The site on UPF0102 protein A2103_01785, from Gammaproteobacteria, poses a problem of mixed chemistry. A helix lies beside a pair of strands, and together they present aromatic rings, charged side chains and open backbone. A binder has to displace water from this surface while accommodating the polar groups it covers.

Target sequence: MNAAGRERKTTYVLGREAEQAAYYFLQEQGLKPAEQNYRSPLGEIDLIMVDCDIYVFVEVRFRDESASVSGIETITATKQRRVIKTALHYLQTNRLLHKVRCRFDVIGVERNHNAFKFRWIKNAFMAK

The starting design is a helical minibinder of 63 residues: PGNEFTAEESLRQIRRIGTPAEVRRAERLLERLRRRGDPEGALRVMLRYLFEVARRARERRRQ

Modelled complex:
Amino acid sequence: MNAAGRERKTTYVLGREAEQAAYYFLQEQGLKPAEQNYRSPLGEIDLIMVDCDIYVFVEVRFRDESASVSGIETITATKQRRVIKTALHYLQTNRLLHKVRCRFDVIGVERNHNAFKFRWIKNAFMAK
Amino acid sequence: PGNEFTAEESLRQIRRIGTPAEVRRAERLLERLRRRGDPEGALRVMLRYLFEVARRARERRRQ
Repeated sequence: MNAAGRERKTTYVLGREAEQAAYYFLQEQGLKPAEQNYRSPLGEIDLIMVDCDIYVFVEVRFRDESASVSGIETITATKQRRVIKTALHYLQTNRLLHKVRCRFDVIGVERNHNAFKFRWIKNAFMAK
Repeated sequence: PGNEFTAEESLRQIRRIGTPAEVRRAERLLERLRRRGDPEGALRVMLRYLFEVARRARERRRQ
């Protein structure tokens, strides 16, 4: 495998690793897993977790340290709308619509030499 | 602290869900990676192995 090929695979692998690290981090914080990488015609949700009876729809953001951008301010209104629509699709498909509470969280993930570091923002945006 | 995920955390998770053989392999792997003095490599490799162990554990539950 050449250096260029390894570099591209490393970037893709780091994104998947960031999601997996976030998945275990959230479980250590008490959330139970419901779904990973849920897809609908309207969009995709990285993680769906359950906090007691609350369904938590989680967007995982891998932050480049050089970007120095807050997690909430980097999520566009368009992306928020797609996540909300996909969450509604999930709730409807699973017959949960109007039966459960839900919230939308963002988890920023940074990598340094020896760790993934998390910045978990609960209720990062709301369905309207 | 409590907002980080390290190679040691990957090992802890492997100990929770893995087979005895997978746990022993993970322990030896982390020991070798620590000797190399490559913490970024250790983080990456151990998490990748955790991902594989977790996938196998899910498959065992489904049969």

All structures and binding outcomes here are computed predictions, not measurements.

The first variant is Phe5Glu. In the binder's opening loop, Phe5 rests against target Ala21, Tyr24 and Phe118, and its backbone hydrogen-bonds to that of target Phe116. The modelled interface deteriorates sharply. No reliable pose emerges, probably because a carboxylate is costly to bury among nonpolar groups. The starting design stands.

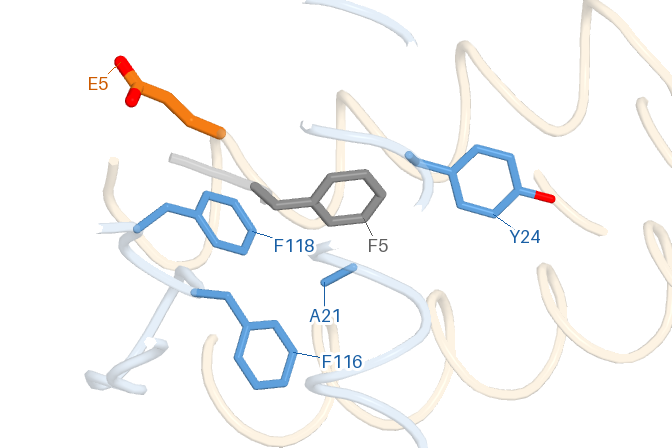
Phe5Glu laid onto the earlier design's pose, with the old side chain gray, the new one orange, and target Ala21, Tyr24, Phe116 and Phe118 blue. Each close-up shows one of several predicted models, with close polar atoms joined by dashes; the description keeps to bonds found in a majority of the models.

Phe5Ala trims the same ring, which lies against target Ala21, Tyr24 and Phe118, to a methyl group. The variant scores below the starting design and is dropped. Its placement is uncertain, suggesting that nonpolar character is not enough without the bulk to cover this patch.

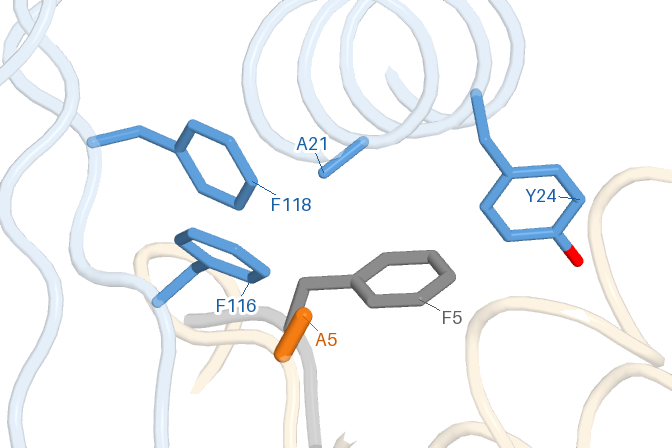
Phe5Ala with target Ala21, Tyr24, Phe116 and Phe118.

Leu47Lys alters the binder's third helix, where the leucine contacts target Glu17 and Phe116. The mutation is computed to be strongly unfavorable, so leucine stays. The complex cannot be placed with confidence. Lysine could in principle pair with the glutamate, but the cost of burying its charge likely dominates.

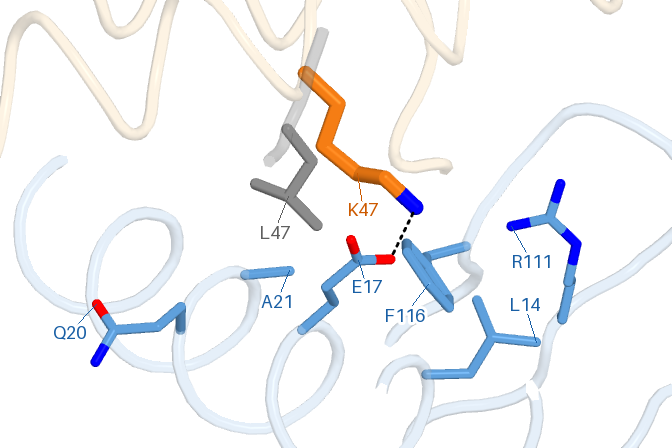
Leu47Lys among target Glu17, Gln20, Ala21, Arg111 and Phe116.

Gly2Asn adds a side chain to a binder loop residue that only grazes target Phe25 and Gln29. The score is essentially unchanged, and glycine is retained. Asparagine brushes the same residues just as lightly, so the position seems peripheral.

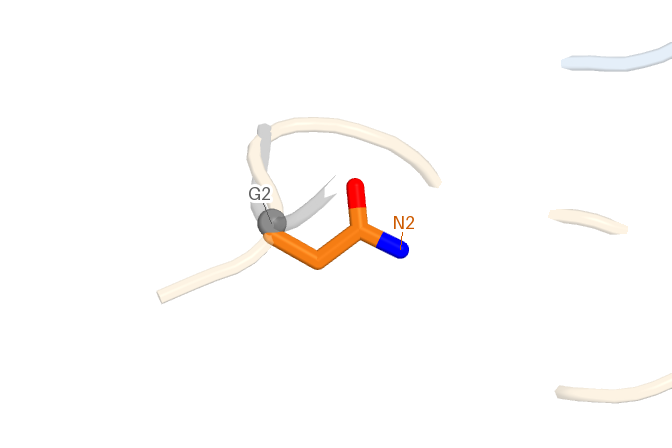
Gly2Asn, with no target residue close enough to draw.

Ala7Leu enlarges a residue in the binder's first helix that has no persistent target contact. The modelled interaction gets weaker, and the mutation is discarded. There is no dependable pose, and the original contacts do not explain the loss.

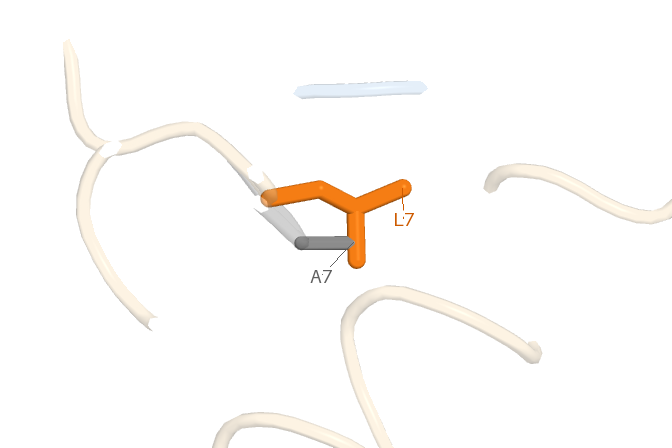
Ala7Leu, with no target residue within drawing range.

Leu47Phe puts a ring in place of the binder leucine that touches target Glu17 and Phe116. By the score, the variant is inferior to the starting design, which is kept. The pose is again uncertain. Since both side chains are hydrophobic, size and shape probably matter here too.

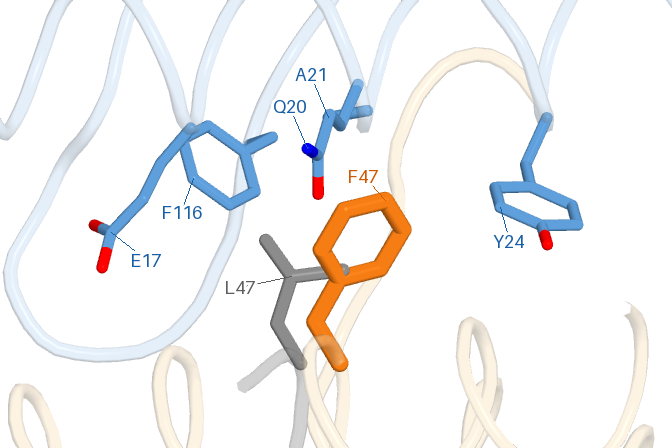
Leu47Phe with target Glu17, Gln20, Ala21, Tyr24 and Phe116.

Phe5Ser places a small polar side chain where the binder's ring meets target Ala21, Tyr24 and Phe118. It scores far below the starting design and is set aside. As with glutamate and alanine, no convincing pose results, pointing to lost ring packing as the shared cause.

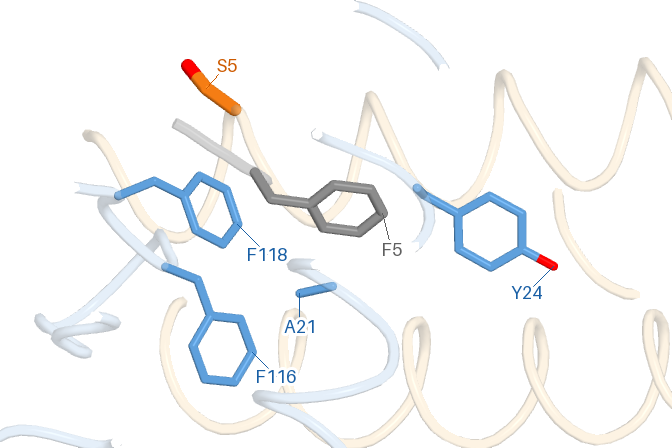
Phe5Ser laid onto the earlier design's pose, beside target Ala21, Tyr24, Phe116 and Phe118.

Arg44Lys exchanges one positive residue for another in the binder's third helix, where arginine just reaches target Glu17. The modelled interface holds about level, and arginine stays. The lysine sits near the like charge of target Arg111, and binder Arg12 loses its salt bridge to target Glu28. Apparently these shifts have little net effect.

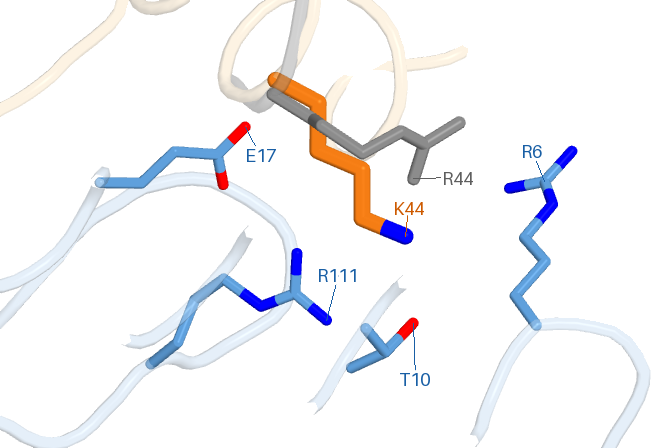
Arg44Lys with target Arg6, Thr10, Glu17 and Arg111.

Phe51Asn replaces a ring in the binder's third helix that leans on target Arg16 and Gln20. The modelled interface improves, making this the best design so far. Asn51 still contacts target Gln20 and adds a hydrogen bond to target Tyr24, although binder Glu40 loses its salt bridge to target Arg111. A compact amide plausibly suits these polar surroundings better than a phenyl ring.

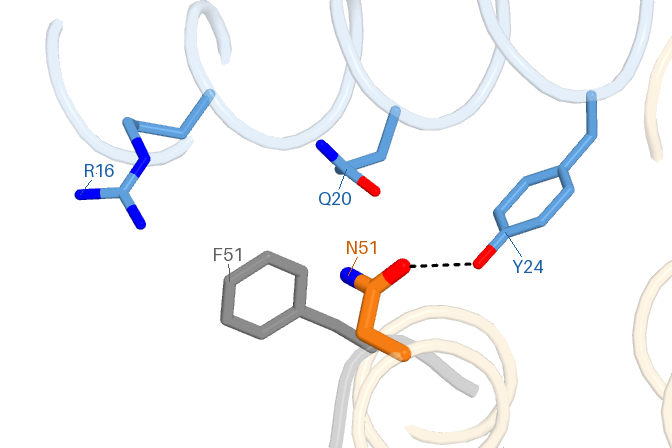
Phe51Asn with target Arg16, Gln20 and Tyr24.

On that background, Leu47Gly removes a binder side chain now touching target Glu17, Gln20 and Tyr24. The modelled interaction becomes much weaker, and leucine is kept. No trustworthy pose is found. Glycine likely leaves a gap in the interface and may also loosen the helix.

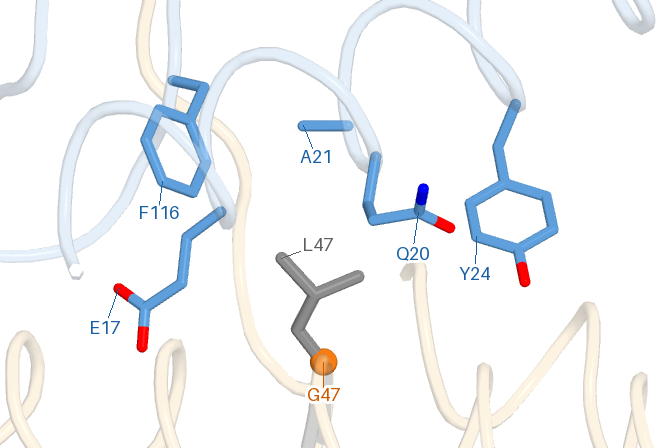
Leu47Gly laid onto the earlier design's pose, with target Glu17, Gln20, Ala21, Tyr24 and Phe116.

Pro39Glu changes a residue early in the binder's third helix that sits against target His113 and Asn114. The variant scores above the best design so far and replaces it. Glu39 only skims those residues, and binder Glu40 loses a backbone hydrogen bond to target Arg111, so the contacts do not account for the gain.

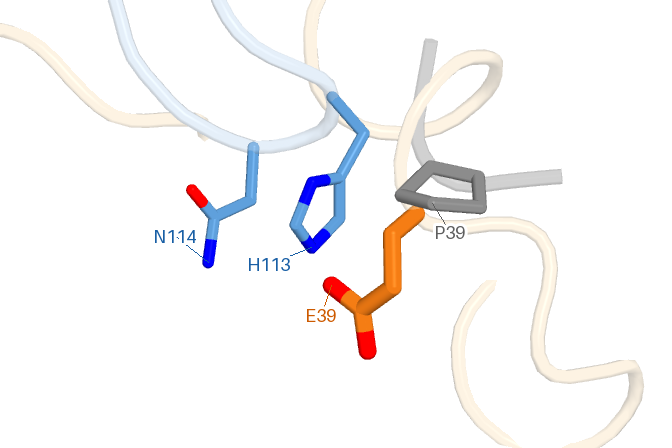
Pro39Glu beside target His113 and Asn114.

Ala54Asp introduces a carboxylate farther along that binder helix, where alanine hardly reaches target Tyr24. The mutation is computed to be favorable and is carried forward with Asn51 and Glu39. Asp54 both presses against the tyrosine and hydrogen-bonds to it, a likely source of the gain, since a phenolic hydroxyl is a good donor for a carboxylate. Elsewhere, binder Phe5 gains contact with target Glu28 and binder Leu47 with target Ala21, while binder Glu9 no longer sits near the like charge of target Glu28.

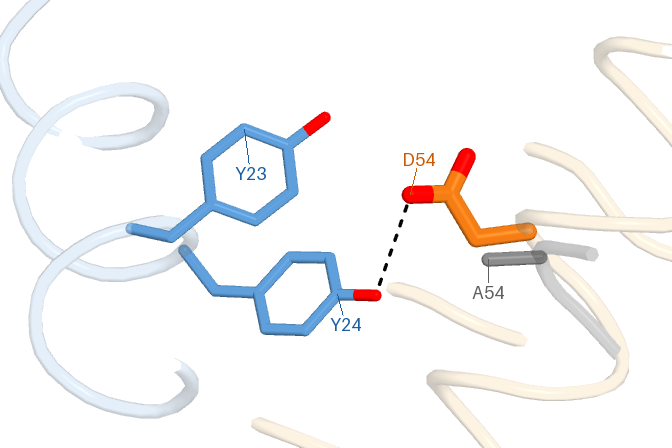
Ala54Asp with target Tyr23 and Tyr24.

Ser10Ala removes a hydroxyl from the binder's first helix, at a position with no lasting target contact. The score barely moves, so serine remains. Alanine does not engage the target either. Contacts shift elsewhere, with binder Phe5 trading target Glu28 for Ala21 and Phe116, but the changes seem to balance.

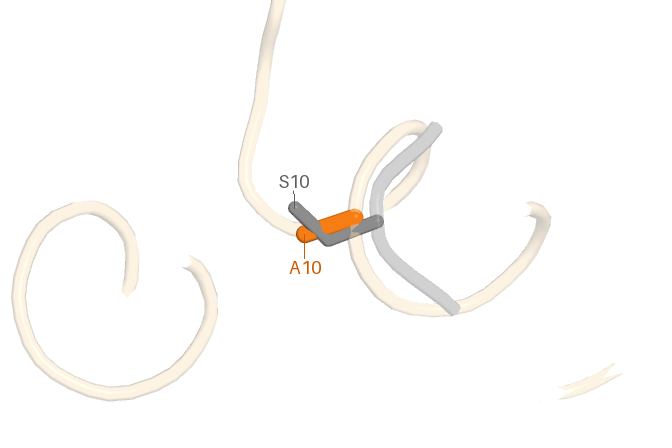
Ser10Ala, with no target residue near enough to show.

Gln13Phe replaces an amide in the binder's first helix that hydrogen-bonds to target Glu28. The variant is superior by the score and becomes the best design so far. Phe13 lies across target Tyr24, Gln27 and Glu28. Covering the tyrosine and the carbon portions of its polar neighbours is probably worth more than a hydrogen bond for which water competes.

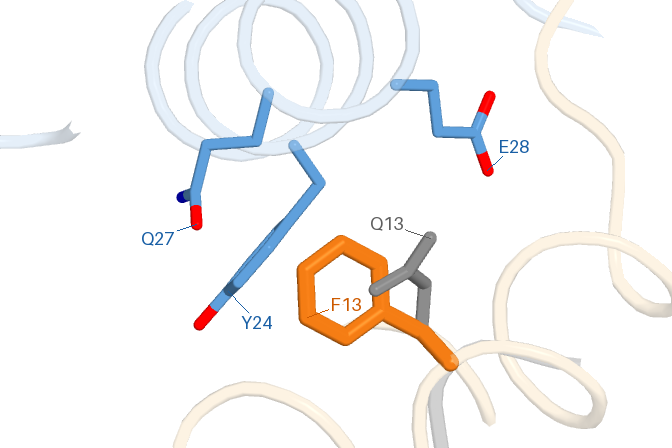
Gln13Phe with target Tyr24, Gln27 and Glu28.

Glu39Asp shortens the binder's acidic side chain in glancing contact with target His113 and Asn114. The mutation is computed to be roughly neutral and is not adopted. Aspartate makes the same faint contacts, suggesting that length matters little here. The salt bridge from binder Arg48 to target Glu17 disappears without evident cost.

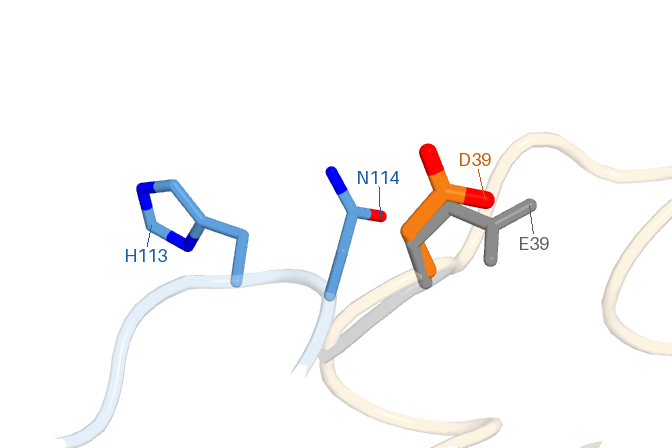
Glu39Asp beside target His113 and Asn114.

Leu43Thr alters a residue of the binder's third helix that nestles against target Arg111, Asn114, Ala115 and Phe116. The modelled interface deteriorates, and leucine is retained. Threonine hydrogen-bonds to the backbone of target Asn114 and keeps the other contacts except Arg111. Target Glu28 gains a salt bridge with binder Arg16 but loses contact with binder Phe5. The new polar bonds apparently fail to compensate for a smaller nonpolar surface, and threonine also suits helices less well.

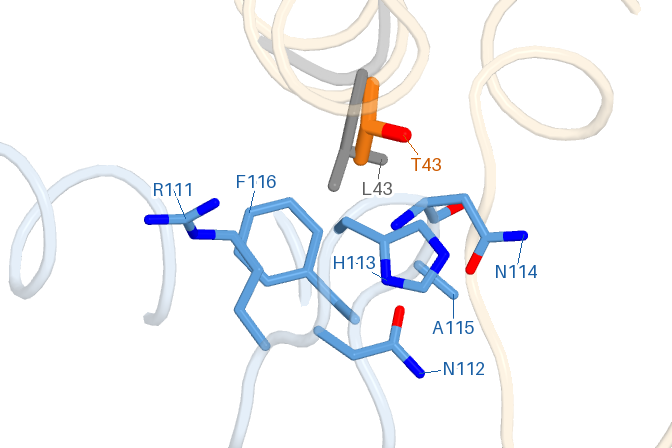
Leu43Thr with target residues Arg111 through Phe116.

Asn51Lys substitutes a long, positive side chain for the binder amide that hydrogen-bonds to target Tyr24. It scores level with the best design so far, and asparagine stays. Lysine rests on target Gln20 without that hydrogen bond, and binder Arg48 loses its salt bridge to target Glu17. The earlier gain at position 51 may therefore reflect polarity more than one particular bond, or binder Asp54 may now satisfy the tyrosine.

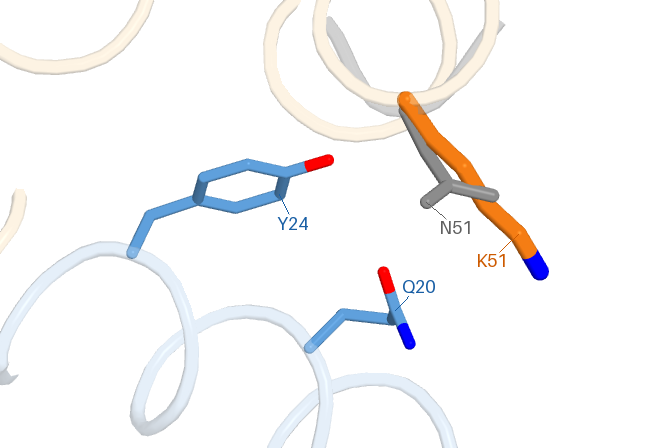
Asn51Lys with target Gln20 and Tyr24.

The best design overall is Gln13Phe/Pro39Glu/Phe51Asn/Ala54Asp. It scores far above the starting design, and its interface is predicted with confidence.

Final sequence: PGNEFTAEESLRFIRRIGTPAEVRRAERLLERLRRRGDEEGALRVMLRYLNEVDRRARERRRQ

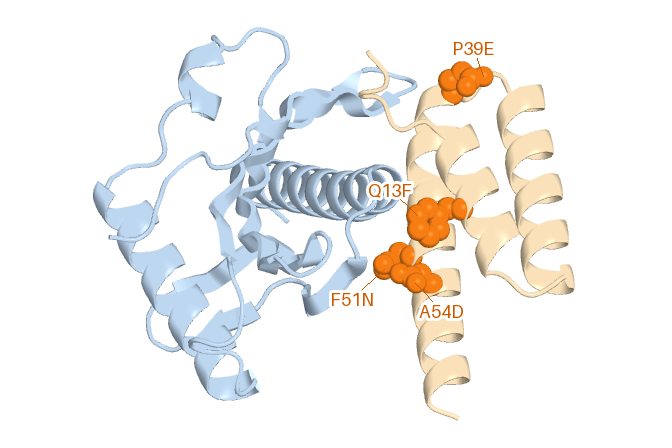
The whole final complex, with the target pale blue, the binder pale orange and the side chains that differ from the start as orange spheres.

The predictions favor a nonpolar core built from binder Phe5, Leu43 and Leu47. Position 5 appears to need a large ring against target Tyr24, Phe25 and Phe118. Leucine suits position 43, against target Arg111 and Asn114 through Phe116, and position 47, between the target helix and Phe116. Backbone hydrogen bonds from binder Asn3, Phe5 and Glu40 to target Phe118, Phe116 and His113, respectively, accompany this core in both the starting and final models.

Around the core, the predictions favor engaging both the ring and the hydroxyl of target Tyr24, with an aromatic residue at binder position 13, a hydrogen-bond acceptor at 54 and a polar residue at 51. Either acidic residue serves at binder position 39, for reasons the contacts leave unclear. The changes computed to be unfavorable are small or charged residues at binder position 5, lysine, glycine or phenylalanine at 47, threonine at 43 and leucine at 7.